Client: The target is a bacterial mRNA interferase.

Target sequence: MAMVAIKRFSVWGVDLDPTKGSEQSGFRPVLVISPDVMNNHLNTVIVAPMTTSLRGWPTRVQIEHQAKTGEVALDQIRTIDKIRLKKNMGLLETRFHRNIYSVLAEIFSK

Starting antibody Fv: VH: QITLKESGPTLVKPTQTLTLTCTVSGFSSPDYDDNWIRQPPGKALEWLGVIYDEGEADYNAAFMSRLTITKDNSKNQVVLTMNNMDPVDTATYYCARLDFSENEPPKVYWGQGTLVTVSS VL: DIQMTQSPSSLSASVGDRVTITCKASQDISALVAWYQQKPGKAPKLLIYDADTRATGVPDRFSGSGYGTDFTFTISSLQPEDIATYFCQQVLNNPATFGQGTKLEIK

Structure prediction before any mutation:
């Protein structure tokens, strides 16, 4: 059953490093961009951070999620351990998926 | 509302290949995962594998050498092929779909299951 | 593979009782556990996903909790129609393994 598992284009809260003794804590949202066959097979996923800071760079995709406007930072993609995904925040609406694919293609293709 | 139904042989001889077809009826979202699960009589459920809506499959390593899951989108069918059947493979076989829709909780649909008996 | 150890394996209780079933995962699985009800001769039915979230149409007497390795499923007030076998399932990694089940009977 992959339904309750980690899906491509699901949004997750990743725990900010609370063990460092910082006064700052909380979840930072990330978008899962790796395919489901990876997400459910490997110990890691590929994610892009999400932010409310709107910079408008060519590698950023403006989105809305849970009534908040922000950007997916495709210039900051990285691999993280799946255990770092603490809170499921739902799926990003499909209307944004095509632009994400387009930006990723521009970053990694000829 | 969708309905899943497993079909195929109910009796298979040892060493033969089992082919089961899961036929999906009704409307489904374009984002779904199709799973095969089995349950030997009186025992726990065993996850066999999944095929994702993009066509990639993943398998339980215990069955990977003899198991293939494919789909035929033109017929709304998901097919399980399992080689070299053995009496320990006697079980009820289920297909199950995870159906994803925007702004709704995910839904899980199960077929009614089909008992496959492996004996001489 | 991630193992799910479920306890108890069987349980007998009276209507109105609070029933608790546990699952322990062999490794940290975050909140990625589901709970199913299976009545004899029927396919399983999803009750709880993400450790604590009720599936659509599931009565609120069914609940779940836990994080990491230790998970609990609770029926707050047992009803006659709750006679079934209950399973946990981890969904962190394939194979999405199931617990061995808890057979629940009414006294």

Consultant: Every structure and every effect on binding here is computed rather than measured, reflecting how a prediction judges the interface.

Client: Numbering each chain sequentially, the first step is light Q89D. What happens?

Consultant: Light Gln89, in CDR-L3, has no consistent contact with the target. The replacement is predicted to be harmless. The aspartate only grazes target Met1 and Ala2, and contacts with target Val4 and Val37 disappear elsewhere. With no gain, the starting design remains the parent sequence.

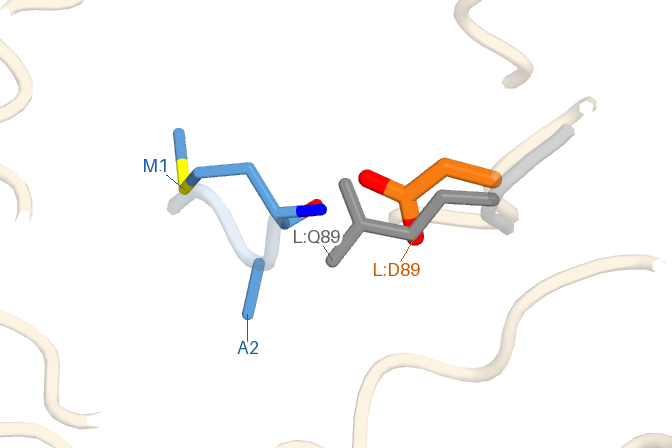
Light Q89D beside target Met1 and Ala2, with the old side chain gray, the new one orange and target residues blue. Here and below, any dashes link polar atoms that lie close in one sampled model; some don't hold up in repeat predictions, and the text doesn't count them.

Client: What about heavy P106G?

Consultant: Heavy Pro106, in CDR-H3, rests against target Met3. The variant ranks level with the parent sequence, so proline stays. Glycine gives up that contact, which suggests it contributes little in this pose.

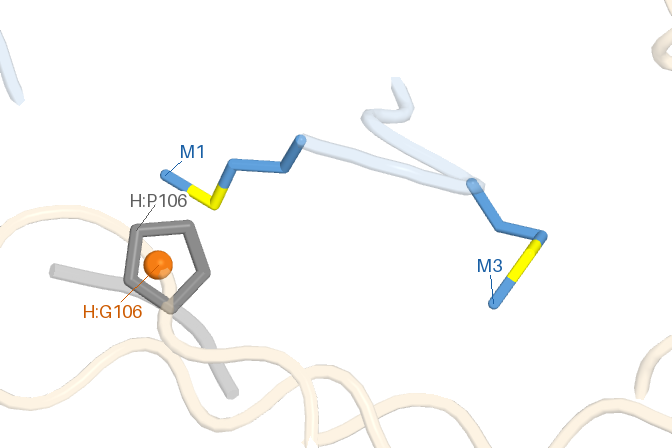
Heavy P106G near target Met1 and Met3.

Client: And heavy D33L/N35L/E102S with light N93Q?

Consultant: Heavy Asp33 forms a salt bridge with target Lys7, though it lies near target Asp36, and heavy Asn35 has no regular partner. Heavy Glu102 lies against target Glu93 and hydrogen-bonds to Thr94, while light Asn93 bonds to target Asn43 and Lys82. The combination ranks far worse and is dropped. No reliable pose emerges. Disturbing several polar contacts at once may be the cause, but no single replacement can be blamed.

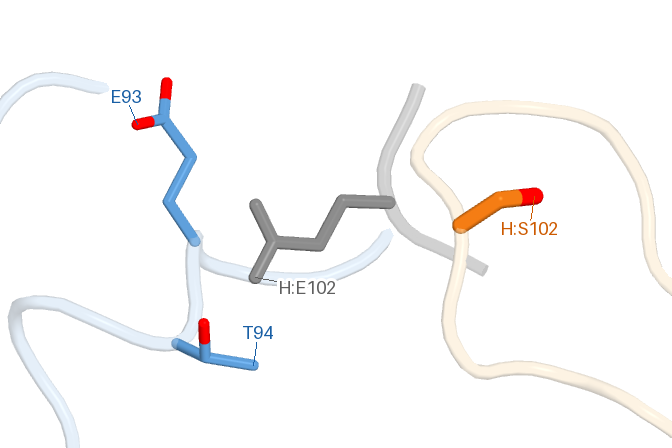
Heavy E102S, laid onto the earlier design's pose, with target Glu93 and Thr94.

Client: How does light V91T fare?

Consultant: Light Val91, in CDR-L3, leans on target Val4. Threonine comes out ahead in the prediction and enters the parent sequence. The pose shifts, bringing it and heavy Asn35 against target Met3. Heavy Leu98 reaches target Ala5, and heavy Asp31 trades its salt bridge with target Lys7 for contact with target Leu91. Threonine is shaped like valine but more polar, and the benefit may come from this wider resettling.

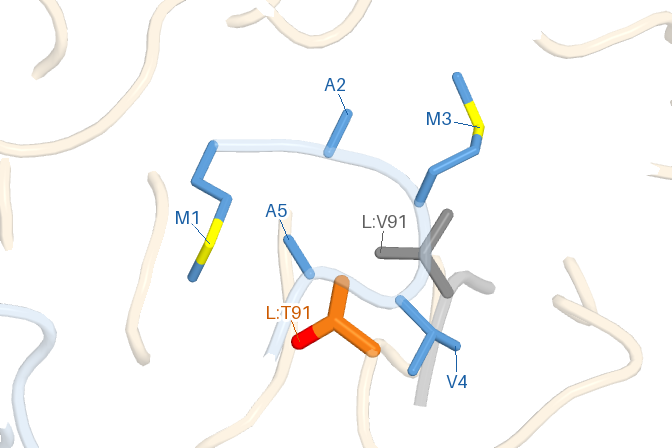
Light V91T alongside target Met1 through Ala5.

Client: What does heavy Y32A do?

Consultant: Heavy Tyr32, in CDR-H1, just brushes target Lys7. Removing its ring is expected to make little difference, and the replacement is not kept. Alanine has no lasting contact, while light Ala31 picks up target Lys86. The ring seems dispensable to the interface.

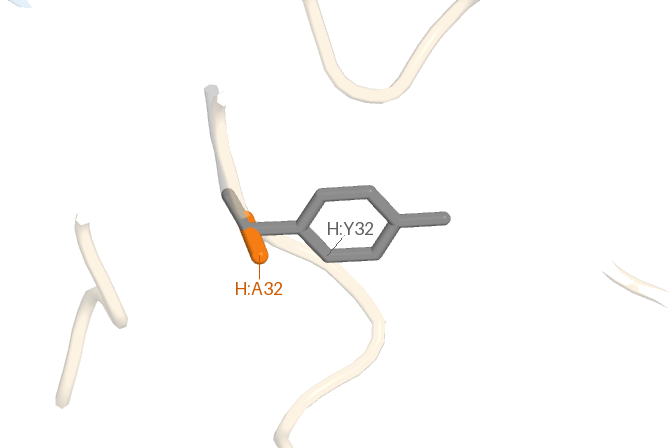
Heavy Y32A, with no target residue close enough to be drawn.

Client: And light A96S?

Consultant: Light Ala96, in CDR-L3, is marginally in contact with target Val4. The prediction is about even, so alanine stays. Serine's hydroxyl finds no target partner. Elsewhere, new contacts with target Ala2 and Lys86 may offset a lost backbone hydrogen bond to target Asn40.

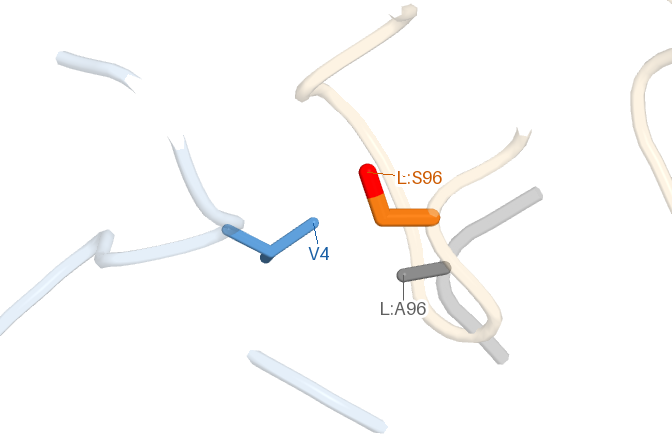
Light A96S next to target Val4.

Client: What happens with light Q89F?

Consultant: In the current pose, light Gln89 touches target Met3 and hydrogen-bonds to its backbone. Phenylalanine is expected to hurt and is left out. It contacts target Met1, Ala2 and Met3, but its side chain cannot make that bond. Since aspartate is tolerated in the earlier pose, the likely trouble is a bulky nonpolar ring beside the target's backbone.

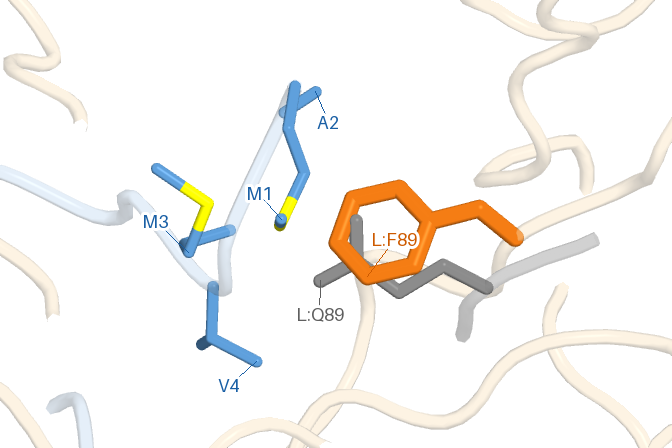
Light Q89F with target Met1 through Val4.

Client: The next step combines heavy Y32K/N35F/V108S with light T91N. How does it rank?

Consultant: Heavy Tyr32 skims target Lys7, heavy Val108 meets target Ala2, and heavy Asn35 and light Thr91 both lie against target Met3. The set ranks about the same and is not carried forward. Heavy Phe35 still meets target Met3, while the other new residues make faint contact or none. Salt bridges to target Lys7 and Arg8 appear elsewhere, perhaps balancing lost packing on target Ala5 and Leu91.

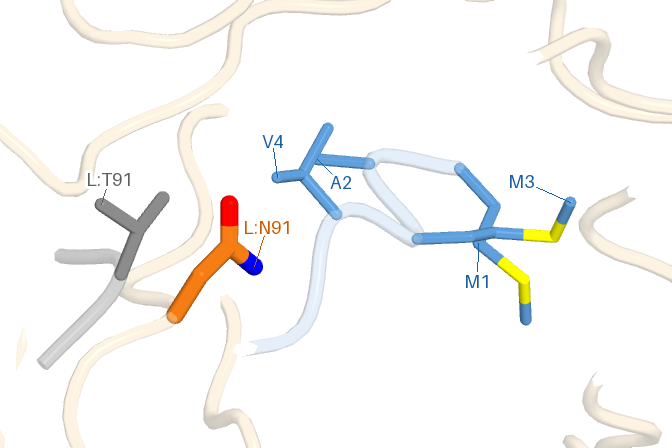
Light T91N near target Met1 through Val4.

Client: What about light L32I?

Consultant: Light Leu32, in CDR-L1, sits against target Trp12. Isoleucine comes out behind in the prediction, so leucine stays. It touches the same tryptophan, and the changes elsewhere resemble those of the previous, neutral step, apart from heavy Asp31 nearing the like-charged target Asp36. The contacts do not clearly explain the loss.

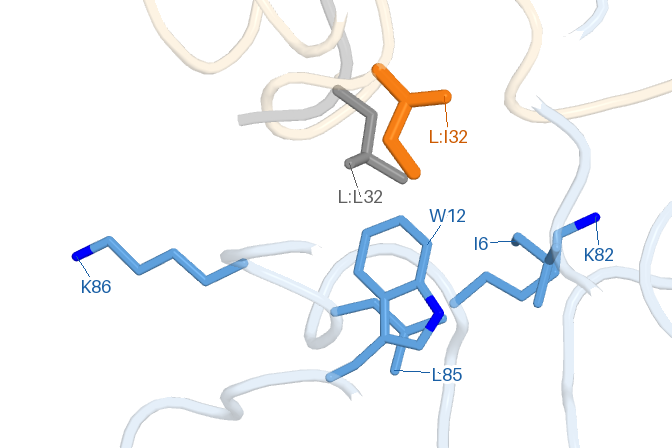
Light L32I among target Ile6, Trp12, Lys82, Leu85 and Lys86.

Client: And heavy E102W?

Consultant: Heavy Glu102, in CDR-H3, hydrogen-bonds to both the side chain and backbone of target Thr94, while lying against the similarly charged target Glu93. Tryptophan is predicted to be harmful and is not adopted. It covers target Leu91 and Glu93 but loses both bonds, which apparently matter more than relieving the charge repulsion.

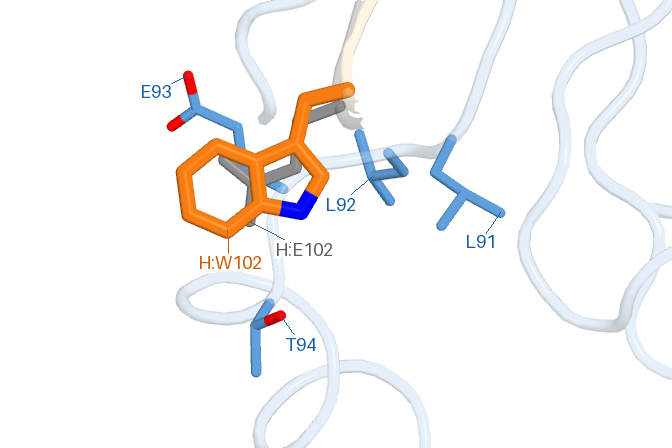
Heavy E102W beside target Leu91 through Thr94.

Client: How does light S30F do?

Consultant: Light Ser30, in CDR-L1, touches target Ile83 and hydrogen-bonds to the backbone of target Ile83 and Leu85. Phenylalanine ranks worse, leaving the parent sequence unchanged. It still touches that isoleucine, but the bonds vanish, and light Asp28 and Asp50 lose contacts too. The ring may be too large to sit so near the target's backbone.

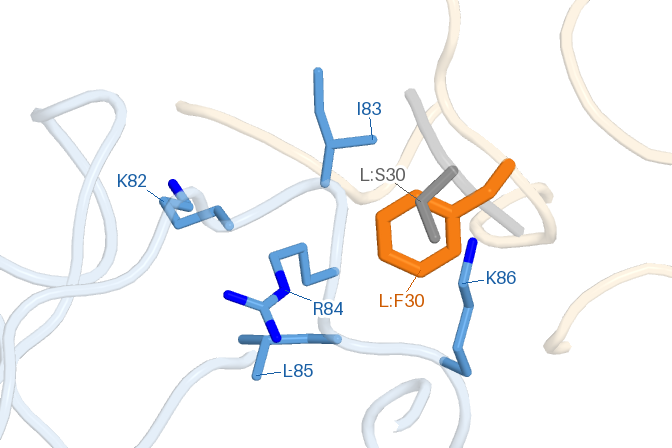
Light S30F against target Lys82 through Lys86.

Client: And light S30G?

Consultant: This removes the same serine, with its two bonds to the target's backbone. Glycine is expected to help and joins the parent sequence. It scarcely reaches target Ile83, but light Ala31 and Asp50 now meet target Lys86, and light Asn93 meets target His41. A smaller, more flexible residue may let its neighbours settle, which also points to bulk as phenylalanine's problem.

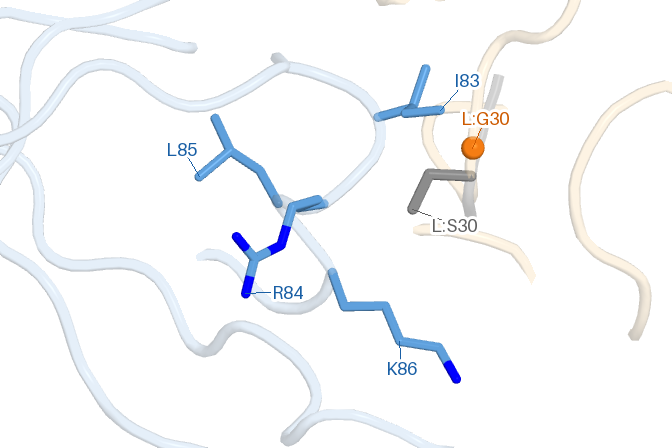
Light S30G with target Ile83 through Lys86.

Client: What comes of heavy D33Y?

Consultant: Heavy Asp33, in CDR-H1, makes a salt bridge with target Lys7. The replacement comes out level in the prediction, so the parent sequence stands. Tyrosine lies against target Ala5, Lys7 and Asp36, and hydrogen-bonds to target Asp36, Asn40 and the Ile6 backbone. These gains may only repay the loss of the salt bridge and of heavy Tyr52's bond to target Asn40.

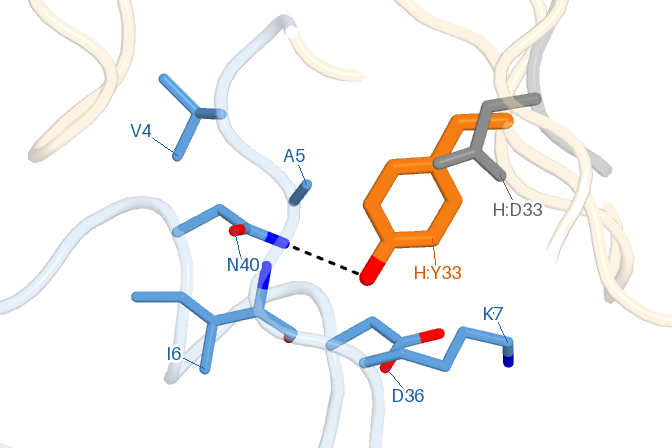
Heavy D33Y amid target Val4 through Lys7, Asp36 and Asn40.

Client: What about heavy D33T/D58N with light G30S/N93P?

Consultant: Heavy Asp33 pairs with target Lys7, and heavy Asp58 hydrogen-bonds to target His41. Light Gly30 grazes target Ile83, while light Asn93 touches target His41 and bonds to target Lys82. This variant comes out far behind in the prediction and is set aside. The pose shifts, leaving heavy Thr33 and Asn58 with only glancing contacts. Light Ser30 bonds to the backbone of target Leu85, and light Pro93 touches target His41, Asn43 and Lys82 without bonding. Losing three polar links is a plausible cause, though their effects cannot be separated.

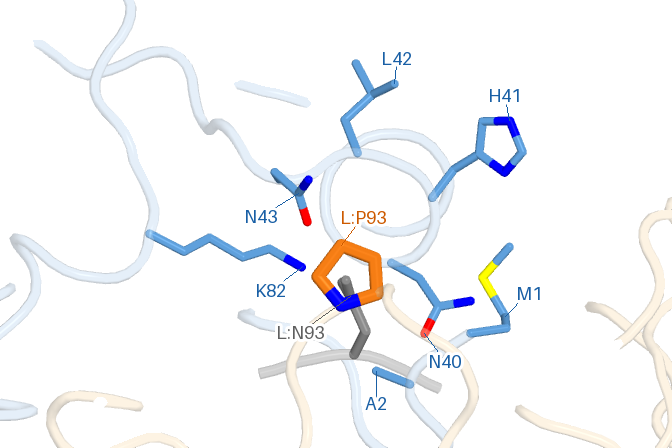
Light N93P near target Asn40 through Asn43 and Lys82.

Client: And heavy L98Y/E104N with light I29Y/T53Q?

Consultant: Heavy Leu98 rests on target Met3 and Ala5, and heavy Glu104 skirts target Met89 through Leu91. Light Ile29 brushes target Ile83, and light Thr53 hydrogen-bonds to target Lys87. Together the replacements are expected to hurt badly, and none is kept. Heavy Tyr98 meets target Val4 instead, light Tyr29 remains marginal, and the other two lose touch. Heavy Ser101 also loses its backbone bond with target Leu91. The larger residue at heavy 98 might displace CDR-H3, but this step does not isolate it.

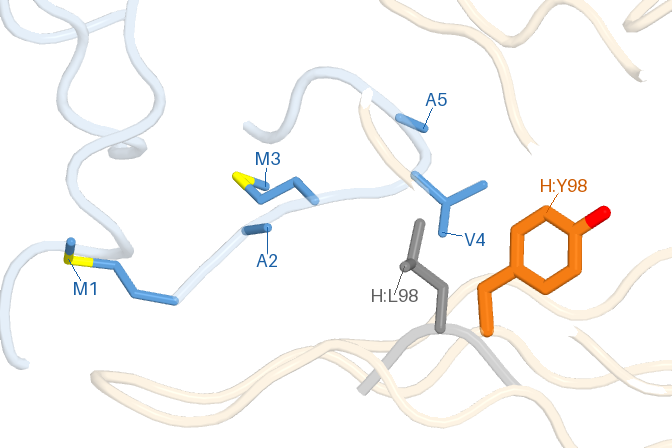
Heavy L98Y beside target Met1 through Ala5.

Client: How does heavy D33Y/L98V/S101Y with light G30S fare?

Consultant: Heavy Asp33 pairs with target Lys7, heavy Leu98 contacts target Met3 and Ala5, heavy Ser101 bonds backbone to backbone with target Leu91, and light Gly30 just reaches target Ile83. The combination is predicted to be helpful and becomes the parent sequence. Heavy Tyr33 again makes its network around target Asp36 and Asn40, while heavy Val98 and Tyr101 preserve their predecessors' contacts. Light Ser30 touches target Ile83 and bonds to its backbone. Heavy D33Y alone is neutral, and glycine outranks serine at light 30 in isolation, so the gain may come from the CDR-H3 replacements or from the four acting together.

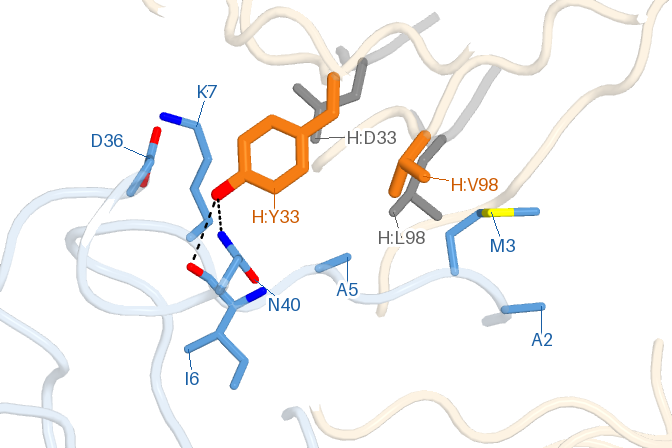
Heavy D33Y/L98V with target Met3, Ala5, Ile6, Lys7, Asp36 and Asn40.

Client: Which design ranks best overall?

Consultant: That one, which carries heavy D33Y/L98V/S101Y and light V91T, with light 30 back at its original serine. It comes out far ahead of the start in the prediction, with a confidently modelled interface.

Final sequence: VH: QITLKESGPTLVKPTQTLTLTCTVSGFSSPDYYDNWIRQPPGKALEWLGVIYDEGEADYNAAFMSRLTITKDNSKNQVVLTMNNMDPVDTATYYCARVDFYENEPPKVYWGQGTLVTVSS VL: DIQMTQSPSSLSASVGDRVTITCKASQDISALVAWYQQKPGKAPKLLIYDADTRATGVPDRFSGSGYGTDFTFTISSLQPEDIATYFCQQTLNNPATFGQGTKLEIK

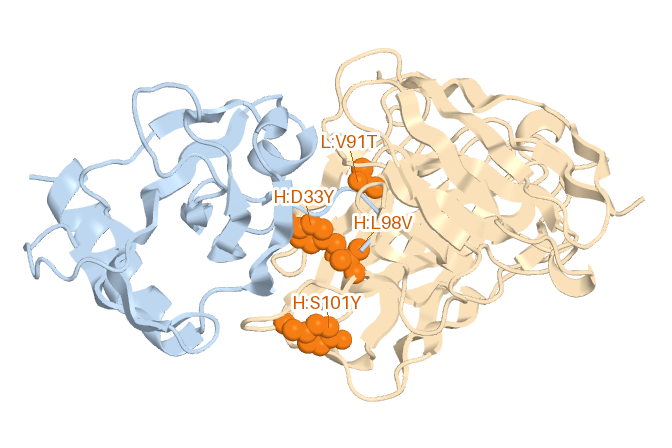
The whole final complex, with the target pale blue, the binder pale orange and side chains that differ from the start as orange spheres.

Client: So what does this target want from a binder?

Consultant: The predictions favor close packing around the target's N-terminus. Target Met3 is surrounded by heavy Asn35, Ile37, Val98 and Trp110 and by light Gln89 and Thr91, where a small polar residue outranks valine. Heavy Phe100 lays an aromatic ring against target Ala5, Lys7 and Leu91. Heavy 33 accepts either an aspartate that pairs with target Lys7 or a tyrosine that packs and hydrogen-bonds.

They also favor keeping the surrounding polar contacts: heavy Glu102 with target Thr94, heavy Asp58 with target His41, light Asn93 with target Asn43 and Lys82, and the CDR-H3 backbone with target Leu91. Of these, only heavy Glu102 is tested alone.

They favor glycine or serine at light 30 and leucine over isoleucine at light 32. They disfavor large aromatic rings at light 30, light 89 and heavy 102, and the removal of several polar contacts at once.